# Fitting a minibinder to a Halobacterium DUF7344 protein

The binder covers a mostly helical surface of the target, a DUF7344 domain-containing protein from Halobacterium, where acidic side chains lie alongside aromatic and aliphatic ones.

Target sequence: MGGDDSPVYSLPDADDWRPSSGSGDVAPPPDALFGALADATRRRVLWYLLDESPAAVDELADVLAGWRLGDQHTVGPDEHDSVVAALHHTHLPILNDAGLVDYDDDDTTAAATPLAPVVEDTVRFACAYDAAFTGRR

Starting 89-residue minibinder: RFIRRIRRAKNREELKAIVREAAAESDLSDERVEELERLFEEFAEALEAGDEERAREAADRLLNFARENNFERLVFIVYAVQYIFRRRR

This is the structural model for those sequences.
């Protein structure tokens, strides 16, 4: 009897995280997205790149170093270079692997990918939460 | 790219020009732009004087202004200026 009109639970292809629409917008799997957002530096990188792409990595590092100075009232004399190293070795690779940022070790620039609207809104809400949390002074 | 221009800026007037250009790209009213310019002038003056406490207070006023007016680019500008010009001293 062909009584299988009920929804059939099938697993999506575990390796298929590409957007299903023809737009080409990026929509990573939820755990990849939220894993990328689980770090304050990566959230601020995304926040900057949403409106300032493409950006030179050394320019991004100046903004991030200024943010740390504001949070901690002091930074070491090598803060810019320390941030550049962290961006190259840790944060940009993670953001690139999650599909959120275009970055290559041979390039000195980073750019936000064309994020699906729900993904961009998620990033912006995460950054708004950061701002509201720190702005309780 | 305001950050690159900030790195090259040699004086307060060049910084003020960068902020004015960023404000022109915003939705701020002329009245709010005038207030922004006064706040930024106080910040730039404190930085030139090496008055860290006054510069911090001025930066806080600018960051509050940015939040109240949804002017996110100003936040990035303030952070970059704060770091870059502190290093020069």
């Amino acid at each position: 009897m062909g009584g299988d009109d009920s929804p059939v639970y099938s697993l999506p292809d575990a390796d298929d995280w590409r957007p299903s629409s023809g737009s080409g917008d990026v929509a990573p799997p939820p755990d990849a997205l939220f894993g990328a957002l689980a770090d304050a530096t990566r959230r601020r990188v995304l926040w900057y790149l949403l409106d300032e792409s493409p950006a030179a990595v050394d320019e991004l590092a100046d903004v991030l170093a200024g943010w740390r100075l504001g949070d901690q009232h002091t930074v070491g004399p090598d803060e810019h270079d320390s941030v550049v190293a962290a961006l190259h070795h840790t944060h940009l690779p993670i953001l690139n692997d999650a599909g959120l940022v275009d970055y290559d070790d041979d390039d000195t620039t980073a750019a936000a990918t064309p994020l699906a609207p729900v993904v961009e809104d998620t990033v912006r809400f995460a950054c708004a939460y950061d701002a509201a949390f720190t702005g309780r002074r | 790219r305001f950050i690159r221009r900030i790195r090259r800026a040699k004086n307060r007037e060049e910084l003020k020009a960068i902020v004015r250009e960023a404000a022109a790209e915003s939705d701020l009213s002329d009245e709010r732009v005038e207030e922004l310019e006064r706040l930024f002038e106080e910040f730039a003056e404190a930085l030139e004087a090496g008055d860290e406490e006054r510069a911090r207070e001025a930066a806080d006023r600018l960051l509050n202004f940015a939040r109240e007016n949804n002017f996110e680019r100003l936040v990035f500008i303030v952070y970059a200026v704060q770091y870059i010009f502190r290093r020069r001293r």

All structures and outcomes here are computed predictions, and none has been checked by experiment. Each design is made from the incumbent, the best design so far, and compared with it.

## Design 1

Binder Ile3, in helix 1, rests on target Glu59 and Val63. Binder Glu72, in helix 5, hydrogen-bonds to target Trp47 and pairs with Arg124. What do Ile3Phe and Glu72Trp do together?

Prediction: They are predicted to be severely damaging, so the starting design stays. No reliable binding arrangement emerges. The larger rings may crowd the interface, but neither can be blamed individually.

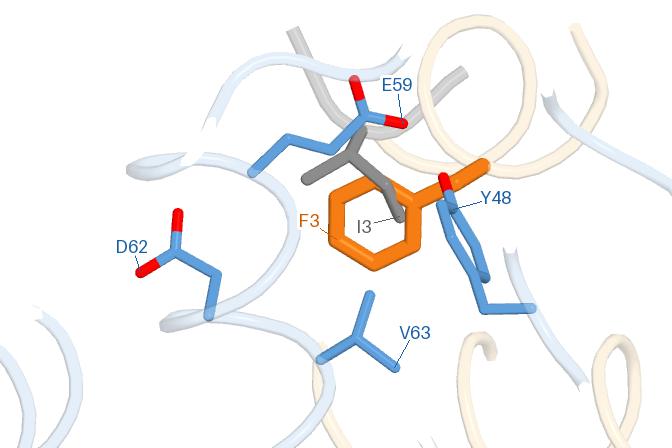
Ile3Phe, with the old side chain gray, the new one orange, and target Tyr48, Glu59, Asp62 and Val63 blue. In every panel, a dashed line is a polar contact in that particular model; the text follows the consensus of the predictions, so the two can differ.

## Design 2

Binder Arg7, in helix 1, forms salt bridges with target Asp58 and Asp62. How does Arg7Leu fare?

Prediction: It comes out behind and is dropped. Leucine only grazes target Glu59 and Val63, and binder Ile3 and Tyr83 lose some packing. This acidic patch probably favors a positive partner.

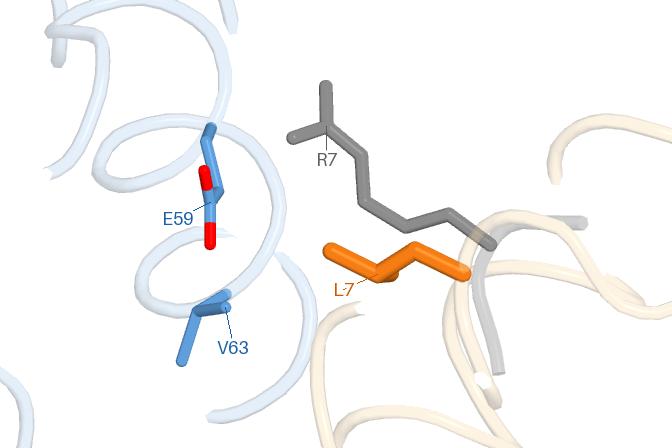
Arg7Leu near target Glu59 and Val63, with the old binder laid onto the new pose.

## Design 3

Binder Tyr83, in helix 5, lies against target Ala65, Val75, Glu79 and His80, hydrogen-bonding to the His80 backbone. What follows from Tyr83Gln plus Glu72Leu, at the contact with target Trp47?

Prediction: The pair falls far behind the incumbent, and the binder cannot be placed with confidence. Losing the broad tyrosine ring is a plausible cause, though the two effects are not separated.

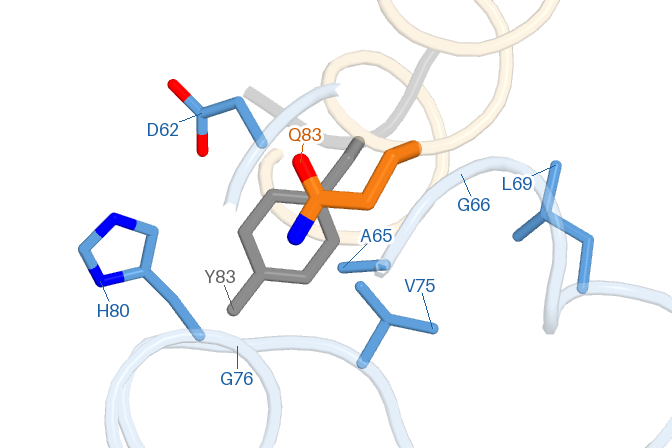
Tyr83Gln among target residues including Ala65, Val75 and His80.

## Design 4

Binder Asn70 sits in a loop, making no lasting target contact. Does Asn70Gly matter?

Prediction: The replacement is tolerated, with essentially no change, and is not kept. Glycine also makes no persistent contact, which probably explains the tie.

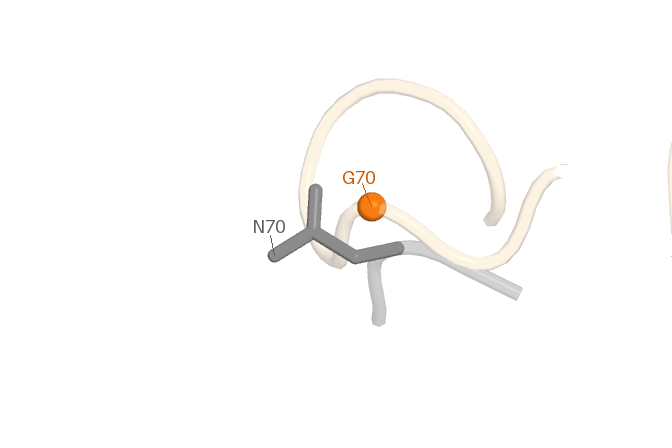
Asn70Gly, with no target residue near enough to draw.

## Design 5

The binder's terminal Arg1 brushes target Glu59, while its Tyr83 reaches target Ala65, Val75, Glu79 and His80. What is the effect of Arg1Phe with Tyr83Val?

Prediction: This combination is predicted to be damaging and is set aside. Phe1 gains packing against target Pro54, Ala55 and Glu59, but Val83 retains only Ala65. The loss at position 83 may outweigh the new contacts.

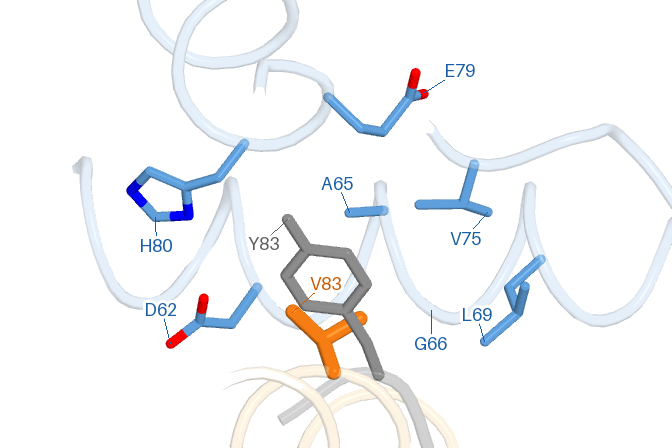
Tyr83Val, with target residues including Ala65, Val75, Glu79 and His80.

## Design 6

Binder Arg7 bridges target Asp58 and Asp62, and binder Phe76, in helix 5, nestles among target Trp47, Tyr48, Glu52 and Val63. How do Arg7Lys and Phe76Tyr perform?

Prediction: They come out behind, and the incumbent stands. Lys7 keeps both salt bridges but loses packing on Asp58. Tyr76 hydrogen-bonds to target Asp51 but leaves Val63. Either packing loss could contribute.

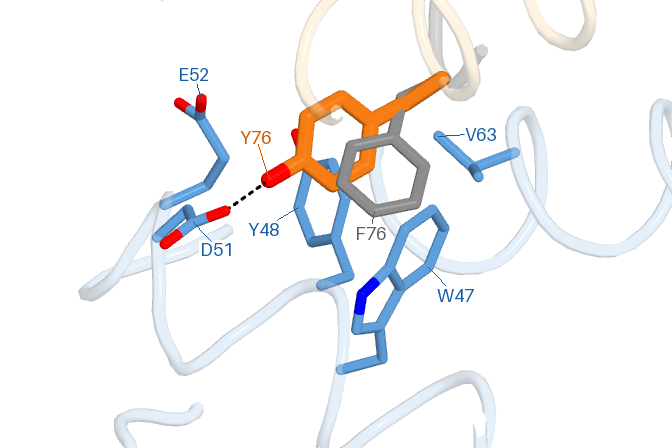
Phe76Tyr beside target Trp47, Tyr48, Asp51, Glu52 and Val63.

## Design 7

In binder helix 5, Phe76 meets the rings of target Trp47 and Tyr48, and Ile84 touches target Asp62. What happens with Phe76Leu and Ile84His?

Prediction: The design comes out far behind and is discarded. With no dependable model of the complex, contacts cannot show which replacement is responsible.

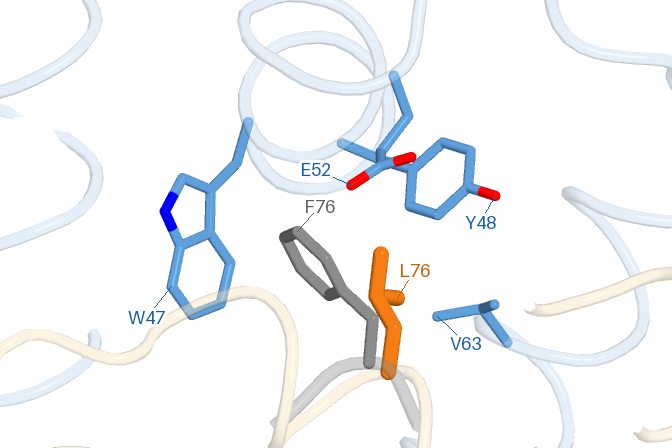
Phe76Leu laid onto the earlier design's pose, near target Trp47, Tyr48, Glu52 and Val63.

## Design 8

Binder Arg73, in helix 5, makes a salt bridge with target Glu52. Where does Arg73Asn leave the design?

Prediction: This single replacement is predicted to be highly damaging and is rejected. The binder's placement becomes uncertain. Short, neutral asparagine cannot form the salt bridge, suggesting that this charge pair helps anchor the helix.

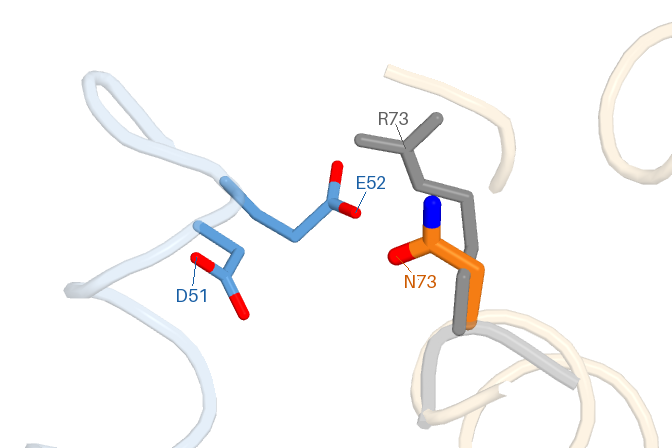
Arg73Asn laid onto the earlier design's pose, near target Asp51 and Glu52.

## Design 9

Binder Glu72 engages target Trp47 and Arg124, and lies near target Asp51, which shares its negative charge. What does Glu72Val do?

Prediction: It is tolerated, finishing about level, so the incumbent remains. Valine still leans on Trp47 without the hydrogen bond or salt bridge. Relief from repulsion by Asp51 may offset those losses.

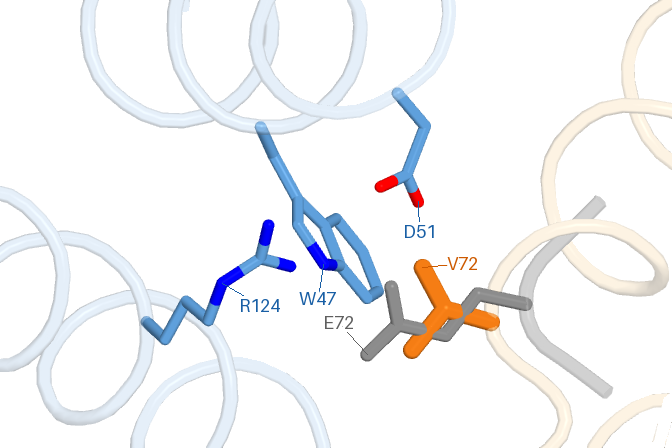
Glu72Val with target Trp47, Asp51 and Arg124.

## Design 10

Binder Phe76 contacts target Trp47, Tyr48, Glu52 and Val63. How does Phe76Leu fare alone?

Prediction: It lands far behind and is not adopted. Again no convincing complex forms, so this replacement could by itself account for design 7. Hydrophobicity seems insufficient here, and the site may need a flat ring.

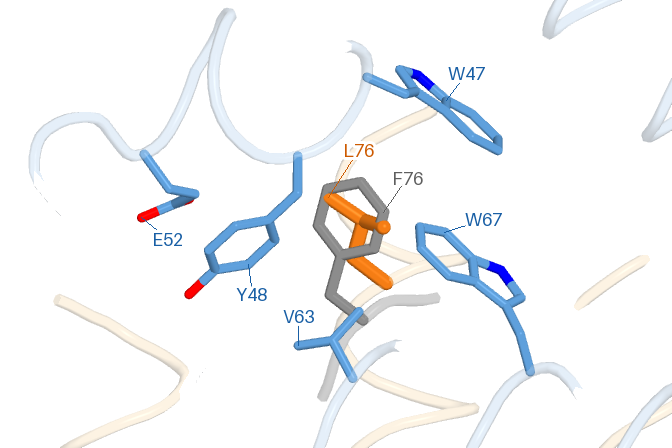
Phe76Leu amid target Trp47, Tyr48, Glu52, Val63 and Trp67.

## Design 11

In binder helix 5, Ala80 lightly touches target Asp62 and Val63, and Ile84 rests against Asp62. What comes of Ala80Ser with Ile84Leu?

Prediction: Together they are predicted to be damaging, and neither is retained. The binding geometry is unresolved, so contacts cannot say whether added polarity or altered branching matters more.

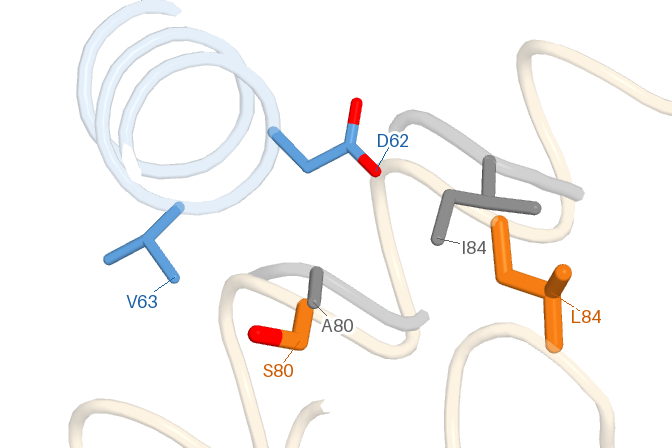
Ala80Ser and Ile84Leu opposite target Asp62 and Val63.

## Design 12

Binder Ala80 only just reaches target Asp62 and Val63. What does Ala80Tyr bring?

Prediction: The incumbent stays, as this design comes out far behind. No trustworthy placement is found. Alanine may occupy a gap too narrow for a bulky ring.

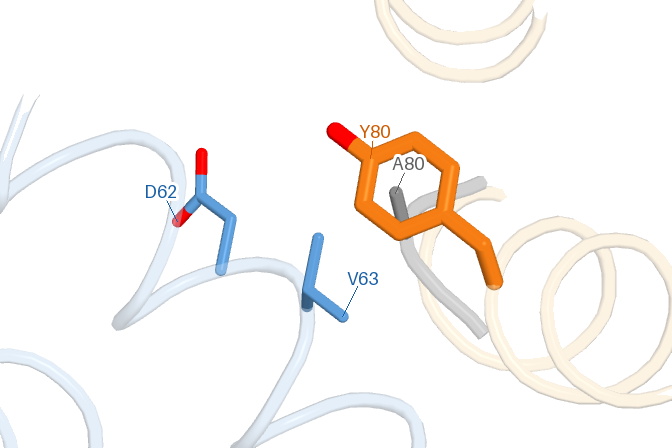
Ala80Tyr next to target Asp62 and Val63.

## Design 13

The ring of binder Phe76 sits against target Trp47, Tyr48, Glu52 and Val63. How does Phe76His compare?

Prediction: It is predicted to be advantageous and becomes the incumbent. Histidine keeps all those partners except Glu52. Elsewhere, binder Leu63 gains contact with target Arg137, while binder Arg7 loses its salt bridge to target Asp58. A smaller, polar ring may preserve flat packing while suiting the acidic surroundings.

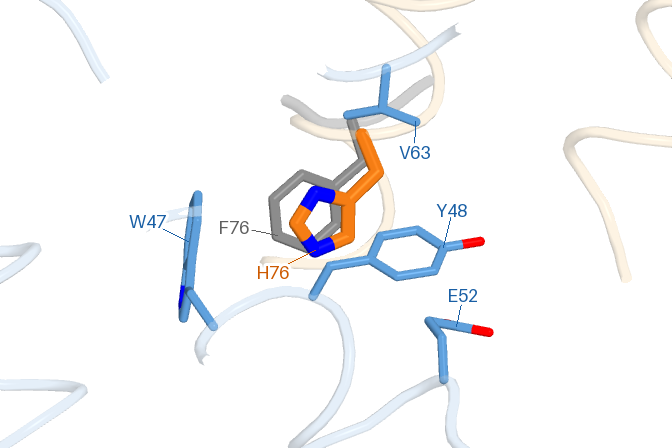
Phe76His with target Trp47, Tyr48, Glu52 and Val63.

## Design 14

Binder Tyr79, in helix 5, now touches target Val63, Gly66, Trp67 and Arg137 and hydrogen-bonds to Arg136. Binder Glu72 still engages target Trp47 and Arg124. What results from Glu72Asp with Tyr79Lys?

Prediction: The pair comes out ahead, and both replacements carry forward. Asp72 keeps Trp47 but loses Arg124, and Lys79 keeps only Gly66 and Trp67. Binder Arg73 gains a hydrogen bond to the target Asp51 backbone, and binder Val75 meets target Trp67. The helix may seat better, or lysine may suit the acidic target, but neither replacement earns sole credit.

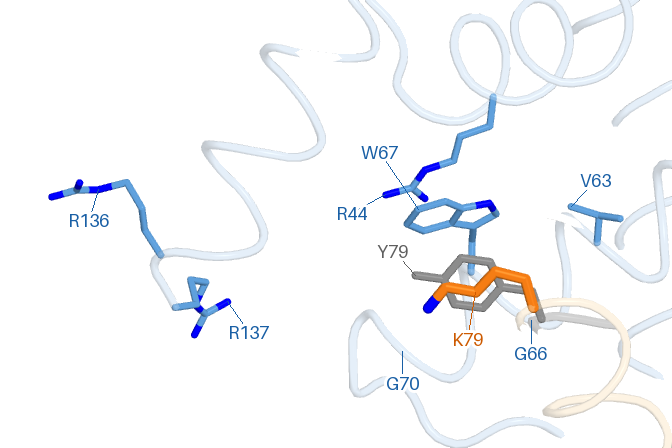
Tyr79Lys among target residues including Gly66, Trp67, Arg136 and Arg137.

## Design 15

Binder Asp72 packs against and hydrogen-bonds to target Trp47, close to target Asp51. What is the effect of Asp72Ser?

Prediction: The replacement is predicted to be advantageous, giving a new incumbent. Serine stays against Trp47 and hydrogen-bonds to Asp51 instead, and binder Arg73 now also packs against Asp51. Exchanging charge repulsion for a hydrogen bond is the likely benefit.

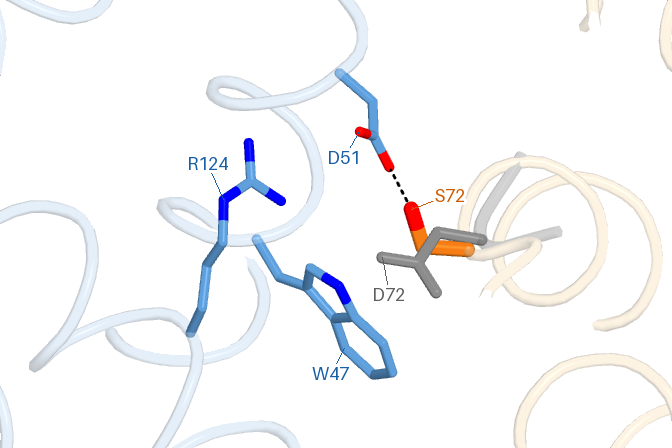
Asp72Ser beside target Trp47, Asp51 and Arg124.

## Design 16

Binder Ile3 now lies against target Tyr48, Glu59, Asp62 and Val63. What does Ile3Val change?

Prediction: It is tolerated, with no clear gain or loss, and isoleucine stays. Valine keeps only Tyr48 and Glu59, suggesting that the other two contacts add little.

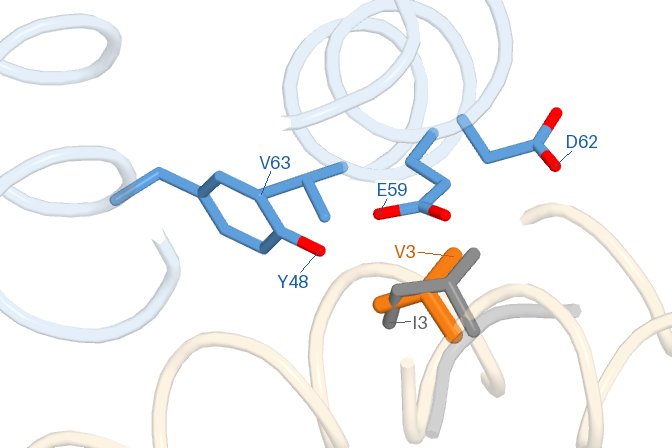
Ile3Val near target Tyr48, Glu59, Asp62 and Val63.

## What this target wants

Design 15 is the overall best. Carrying Glu72Ser, Phe76His and Tyr79Lys, it comes out far ahead of the start in the prediction, with a confidently modelled interface.

Final sequence: RFIRRIRRAKNREELKAIVREAAAESDLSDERVEELERLFEEFAEALEAGDEERAREAADRLLNFARENNFSRLVHIVKAVQYIFRRRR

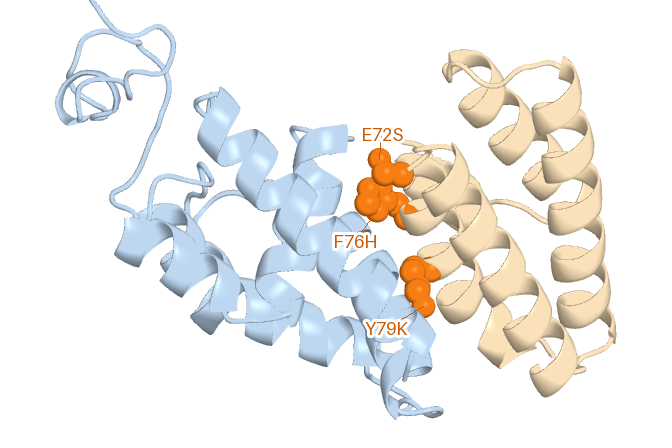
The final complex, with the target pale blue, the binder pale orange and side chains that differ from the start as orange spheres.

The predictions favor an interface carried by binder helix 5, with support from helix 1. They prefer a flat ring at position 76, with histidine the best tried, against target Trp47, Tyr48 and Val63. They also favor arginines at binder positions 7 and 73, facing target Asp62 and Glu52 respectively, and a small, neutral hydrogen-bond donor at 72, beside target Asp51. Binder Lys79, Tyr83 and Ile84 look worth keeping, although that evidence comes only from paired replacements.

The predictions argue against removing those positive charges at 7 or 73, placing leucine at 76, or putting a bulky ring at 80.